Engineer: How does the starting nanobody sit on its target, a response regulator from Nostocales?

Target: MKKQNLERPRILIADDEENYRNLLTLILDNQGWKVSQASNGKEAIEKVLSLQPDLLILDYRMPGLTGAQVYRYLQLNGINLPVVLVSSEFELQKLASSLGIVHFLNKPFDIQDLLTMIQSAYDNFLIKQ

Starting nanobody: QVQLVESGGGLVQPGGSLRLSCAASGFTGPPFAMGWYRQAPGKQRELVARFFSFGITNYADSVKGRFTISGDNAKNTVYLQMNSLKPEDTAVYYCNADDGDDDDVGRYDDYWGQGTQVTVSS

Predicted starting complex, target first:
């Protein structure tokens, strides 16, 4: 049983690079997030379903299912949560626009830009409920 | 060029069964998702069942427990076993394939079959 008013918001980091996930986990935990990780697209879907995170950081390139395919799955199943798309992909802005994702960052990025983007995505989602 | 060919529709009495098949050709690997939608006269097309290439399935609430979707990724084919059919299941059933190409993500290439009639009546 969780106490909704006192519980830390949950963030899921879906990225196939272990060192990157571990670094972001330390940073986001220090910022007050309860952090979970997924190393591939299928694990990302499974953990969105089981943990019901409050925000998803989603890498585009992952083995098996891409971040785009993960996002498509969420759309097809009516699963709504704020998503921050991250990638080193050329033309990430075009990719994000095609998905209807407004919060995205190219790797490499300044950690403060990530923290700002996460907060914006989270706050905008809460307002539009 | 992509083609979706449905088969297995027909006329059946209430309580009967039918098995639909949809074979997809022209894909280089299994599509991201395949499934069936149905449309009764004067109604909007609605999802019936969906099979994702990674093994997850979805069902409309109205068919849960009566219909089973299954897929064969090696043949790019999905099957819909329809049991305990009711008159309200009468519709044209359309096969759909979603080829969510990761290089053109916002441009989901939907493919549709021509449909197969299912009629449930005494």

Analyst: It rests mainly on a helical face. Numbering each chain sequentially, binder Phe32 in CDR1 and Phe52, Phe54 and Ile56 in CDR2 surround target Tyr73. In CDR3, Asp98 forms a salt bridge with target Arg72. All structures, and all judgments of whether binding rises, falls or holds, are computed rather than measured.

Engineer: The first round changes Phe54 to Ile. Should I worry about binding?

Analyst: Yes, it is predicted to worsen. The CDR2 ring lies against target Ile45, Leu65 and Tyr73, and with Ile no reliable pose emerges. This design may depend on the larger side chain, so Phe stays.

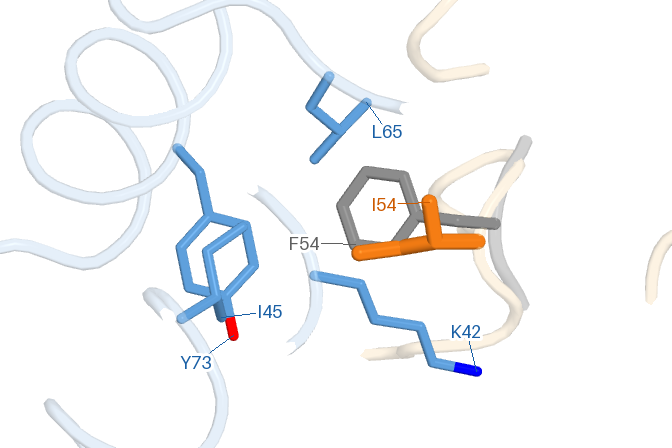
Phe54 to Ile near target Lys42, Ile45, Leu65 and Tyr73, with the old side chain gray, the new orange and target residues blue. In every panel, a dashed line is a polar contact in that particular model; the text counts only contacts that most of the models share.

Engineer: Gly100 to Tyr would impair recognition. True?

Analyst: Not true; predicted recognition improves. Gly offers only a backbone hydrogen bond to target Gln69, whereas Tyr nestles against target Ala68, Gln69, Arg72 and Leu99. The ring probably fills unused space beside CDR3. This becomes the baseline.

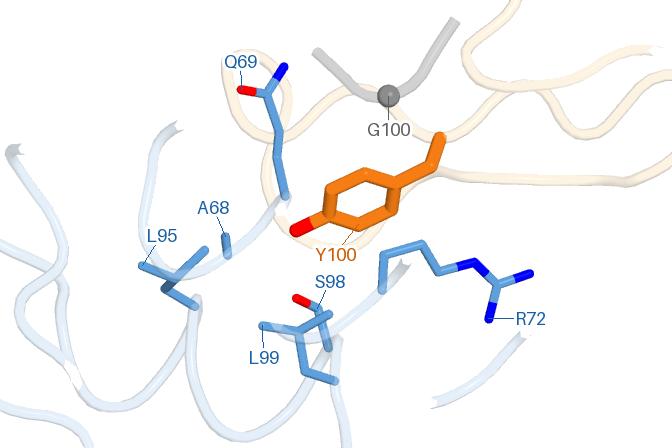
Gly100 to Tyr among target Ala68, Gln69, Arg72 and Leu99.

Engineer: What is your verdict on Phe32 to Leu?

Analyst: A predicted hindrance. Phe spans target Gln69, Arg72, Tyr73 and Leu76, but Leu reaches only Arg72. A broad, flat ring seems to cover this patch better, and we keep it.

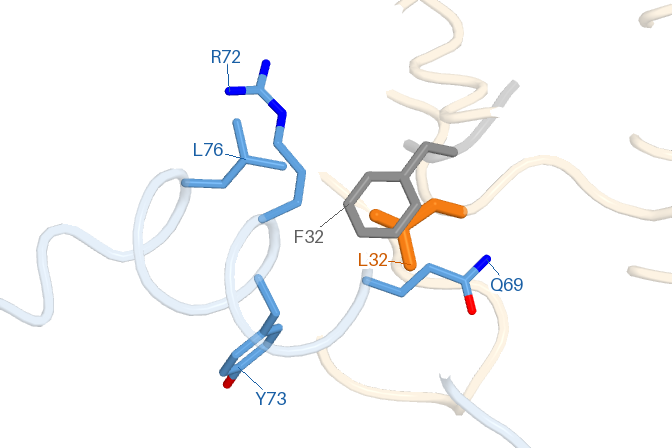
Phe32 to Leu beside target Gln69, Arg72, Tyr73 and Leu76.

Engineer: Is Ile56 to Arg worth pursuing?

Analyst: Yes, it is expected to bind better. Arg preserves the packing against target Tyr73 and adds a hydrogen bond to it, plausibly because it combines a long aliphatic stem with a polar tip. Binder Asp102 also gains a salt bridge to target Arg61, while losing other contacts. Arg56 joins the baseline.

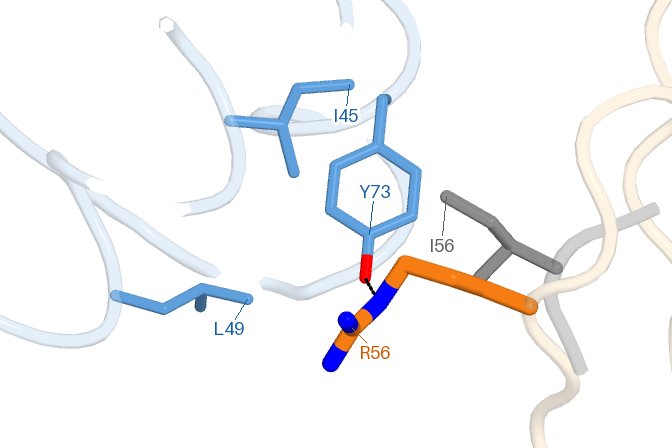
Ile56 to Arg near target Ile45, Leu49 and Tyr73.

Engineer: Does Val105 to Tyr enhance binding?

Analyst: No, predicted binding is essentially unaltered. Val has no lasting contact here, and Tyr reaches from CDR3 to target Glu91. Losing the salt bridge from binder Asp102 may offset that gain. The baseline stands.

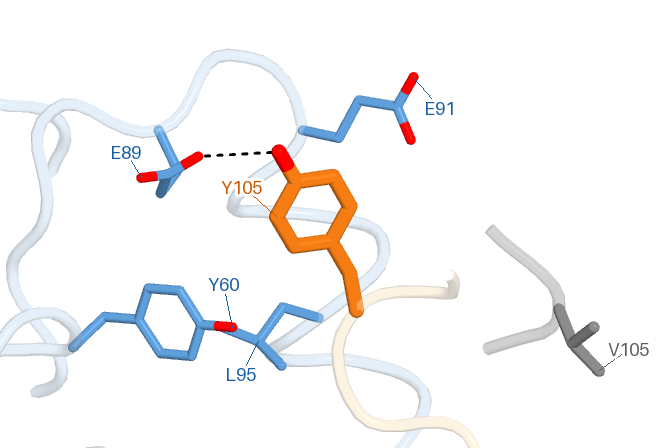
Val105 to Tyr near target Tyr60, Glu89, Glu91 and Leu95, with the old binder laid onto the new pose.

Engineer: Describe the effect of combining Phe54 to Ile, Asp104 to Gly, Val105 to Tyr and Tyr108 to Thr.

Analyst: Predicted affinity rises, and all four enter the baseline. Ile54 keeps Phe's contacts with target Lys42, Ile45, Leu65 and Tyr73. Gly104 and Tyr105 form backbone hydrogen bonds to target Tyr60, where their predecessors had no stable partner. Thr108 merely grazes target Arg72, giving up Tyr's packing and hydrogen bond.

No single substitution can take the credit. Ile54 hurt earlier and Tyr105 was neutral, so context seems to matter.

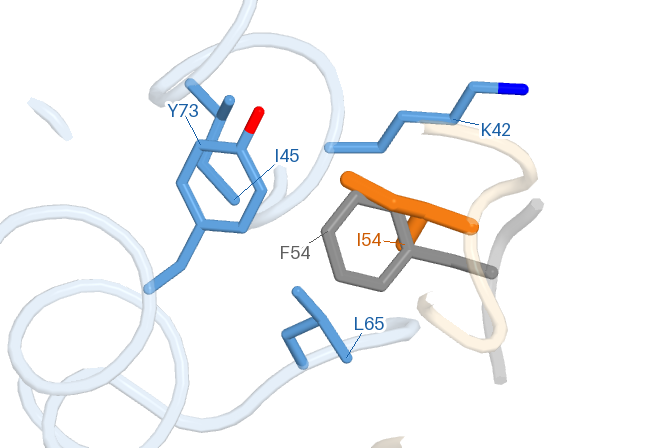
Phe54 to Ile among target Lys42, Ile45, Leu65 and Tyr73.

Engineer: Should Phe32 to Tyr worry me?

Analyst: Yes, predicted binding is far worse. Phe fits against target Gln69, Arg72 and Tyr73, while the Tyr variant has no convincing placement. The added hydroxyl may crowd the site or be buried without a partner. Phe remains.

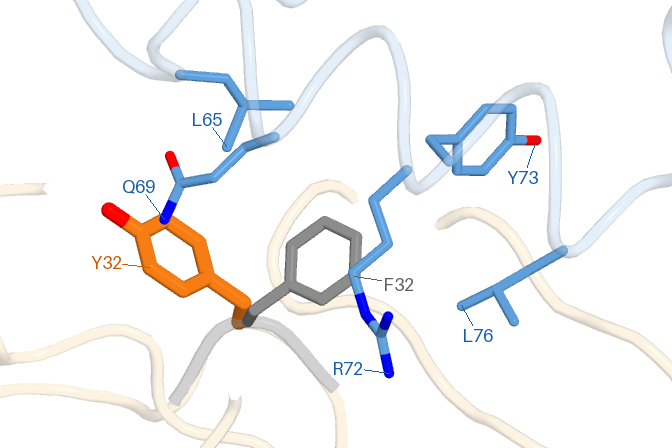
Phe32 to Tyr near target Gln69, Arg72 and Tyr73, with the variant laid onto the earlier pose.

Engineer: True or false: Gly106 to Asn impairs recognition?

Analyst: False; predicted recognition stays about level. Gly only brushes target Tyr60 and Leu95, and Asn makes no persistent contact. Other CDR3 contacts shift both ways, suggesting a tolerant position. The baseline keeps Gly.

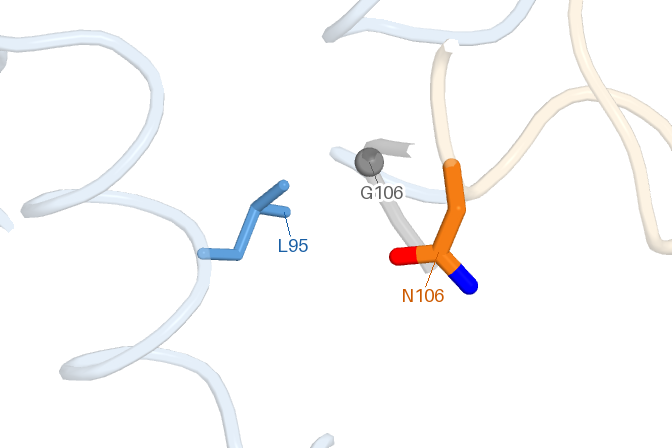
Gly106 to Asn near target Leu95.

Engineer: Is returning Arg56 to Ile a help, a hindrance or neither?

Analyst: A large hindrance, by prediction. Arg now lies along target Leu49 and Tyr73, and the variant yields no dependable pose. The starting design accommodated Ile, so this baseline may rely more on Arg's reach. Arg stays.

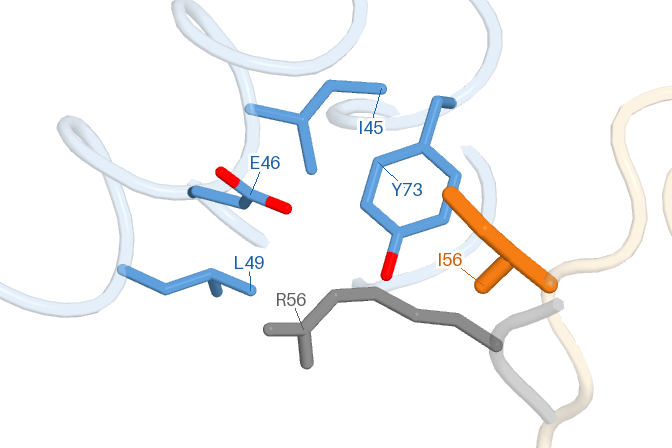
Arg56 to Ile near target Ile45, Glu46, Leu49 and Tyr73.

Engineer: Is it worth combining Arg56 to Ile, Tyr100 to Phe, Gly104 to Asp and Thr108 to Tyr?

Analyst: No, expected binding is much weaker. Ile56 retains target Tyr73 but loses Leu49, and binder Ile54 loses target Ile45 and Tyr73. Phe100 packs as Tyr did, without the backbone hydrogen bond to target Gln69. Asp104 loses the bond to target Tyr60, while Tyr108 regains packing on target Arg72.

Ile56 is a likely contributor, given its effect alone, but the others' shares are unknown. None is kept.

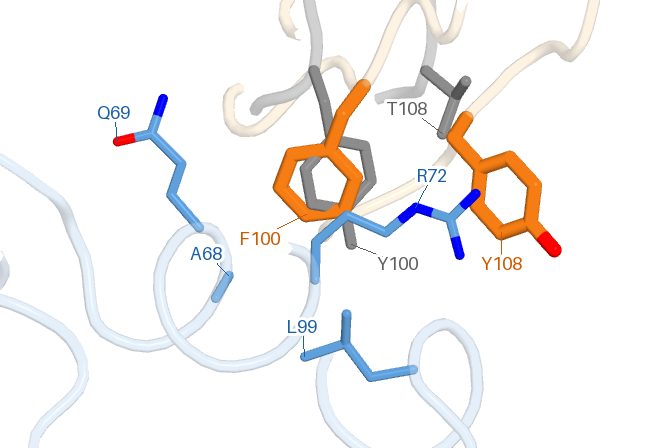
Tyr100 to Phe and Thr108 to Tyr near target Ala68, Gln69, Arg72 and Leu99.

Engineer: Is binding enhanced by Asp98 to Trp?

Analyst: No, it is sharply diminished in the prediction. Asp pairs with target Arg72, and with Trp no credible complex forms. Lost charge pairing, added bulk or both could be responsible. We retain Asp.

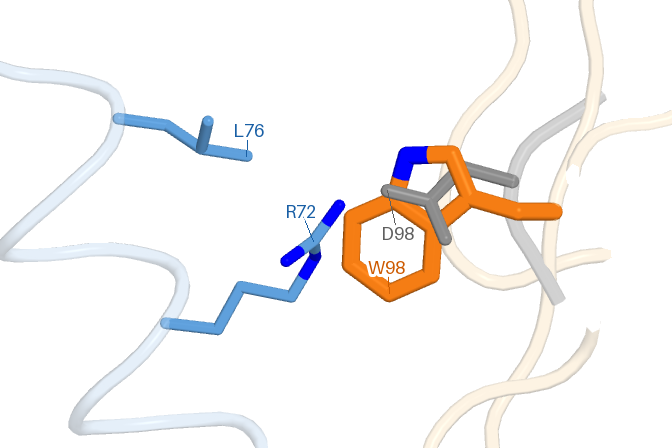
Asp98 to Trp near target Arg72 and Leu76, with the variant laid onto the earlier pose.

Engineer: How does affinity change with Asp101 to Lys?

Analyst: Predicted affinity falls. This CDR3 Asp hydrogen bonds to target Tyr60 and Thr66, whereas Lys finds no regular partner. A short carboxylate can accept bonds from those hydroxyls, which a long, positive side chain cannot. Asp stays.

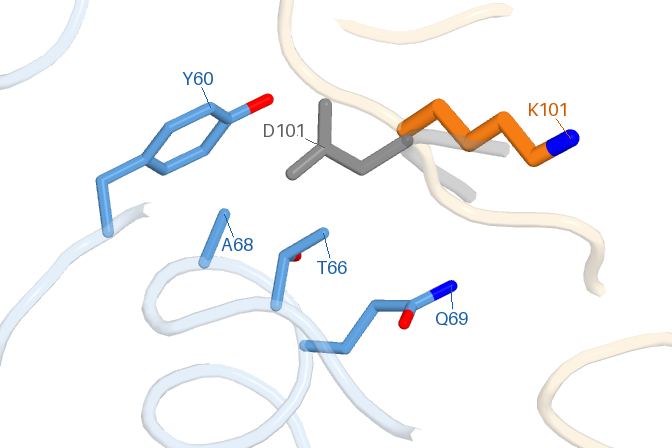
Asp101 to Lys near target Tyr60, Thr66, Ala68 and Gln69.

Engineer: Is Phe32 to Met a cause for concern?

Analyst: Yes, modelled binding drops steeply. Met still touches target Gln69 and Arg72 but loses Tyr73, as Leu did. Together with the Tyr result, that suggests a need for an unsubstituted aromatic ring. The baseline holds.

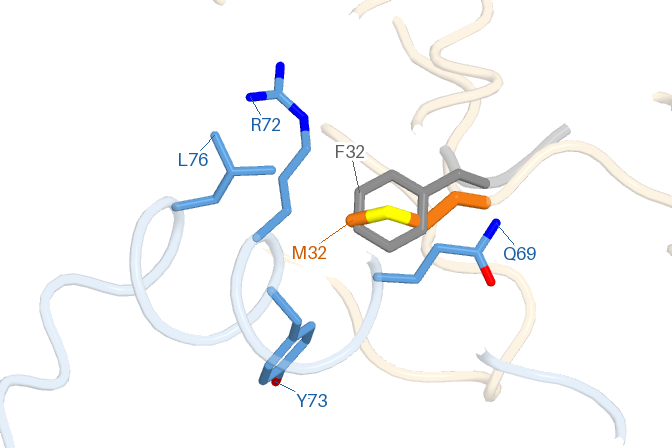
Phe32 to Met beside target Gln69, Arg72, Tyr73 and Leu76.

Engineer: Asp103 to Gly would impair recognition. Is that so?

Analyst: No, recognition is predicted to improve, and this becomes the baseline. Neither residue holds on to the target, so contacts do not explain it. Gly might let CDR3 bend more easily or relieve repulsion within the acidic loop.

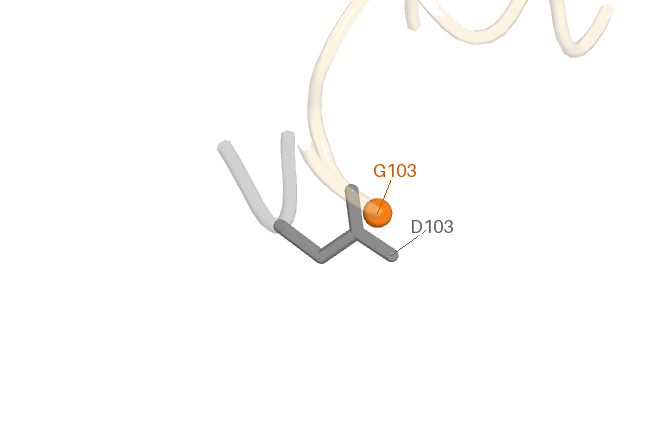
Asp103 to Gly, with no target residue close enough to draw.

Engineer: And your verdict on Arg50 to Met?

Analyst: A hindrance to predicted binding. This CDR2 Arg leans on target Leu76, and Met fails to maintain that contact despite being hydrophobic. Arg's longer reach may matter, so it remains.

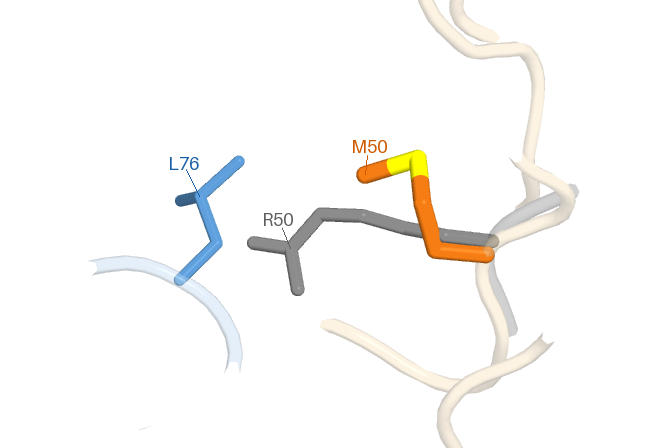
Arg50 to Met beside target Leu76.

Engineer: Is Phe52 to Leu worth pursuing?

Analyst: No, it is predicted to bind far worse. Phe covers target Tyr73 and Leu76, while Leu leaves the pose unresolved. The smaller side chain probably cannot span both. Phe stays.

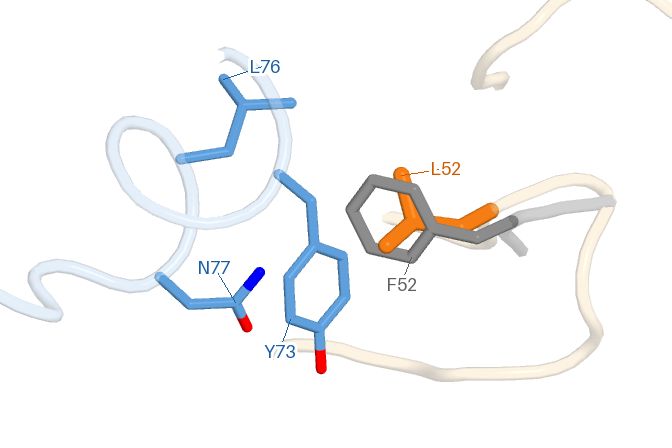
Phe52 to Leu near target Tyr73, Leu76 and Asn77.

Engineer: Which design comes out best?

Analyst: The baseline reached with Asp103 to Gly, which also carries Ile54, Arg56, Tyr100, Gly104, Tyr105 and Thr108. Its modelled interface is confident, and its predicted binding far exceeds the start's.

Final nanobody: QVQLVESGGGLVQPGGSLRLSCAASGFTGPPFAMGWYRQAPGKQRELVARFFSIGRTNYADSVKGRFTISGDNAKNTVYLQMNSLKPEDTAVYYCNADDYDDGGYGRTDDYWGQGTQVTVSS

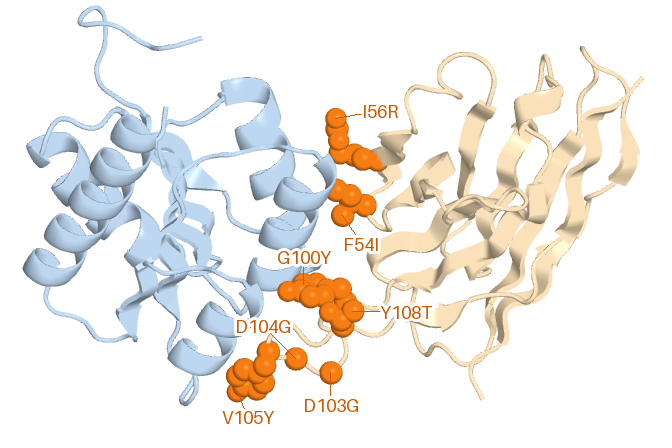
The final complex, target pale blue and binder pale orange, with side chains that differ from the start as orange spheres.

Engineer: What does this target want from a binder?

Analyst: The predictions favor Phe at binder positions 32 and 52 around target Tyr73, with long Arg side chains at 50 and 56 reaching target Leu76 and Leu49. Position 54 takes a hydrophobic residue, with Ile suiting only some backgrounds. Binder Asn58 hydrogen bonds to target Asn77, though it is never varied.

In CDR3, they favor Asp98 opposite target Arg72, Tyr100 against target Ala68 through Leu99 where those helices meet, and Asp101 bonding to target Tyr60 and Thr66. Gly is preferred at 103. Gly104, Tyr105 and Thr108 are supported only as part of a combination.

They argue against Leu, Met or Tyr at 32, Met at 50, Leu at 52, Ile at 56, and trading Asp98 for bulk or Asp101 for positive charge.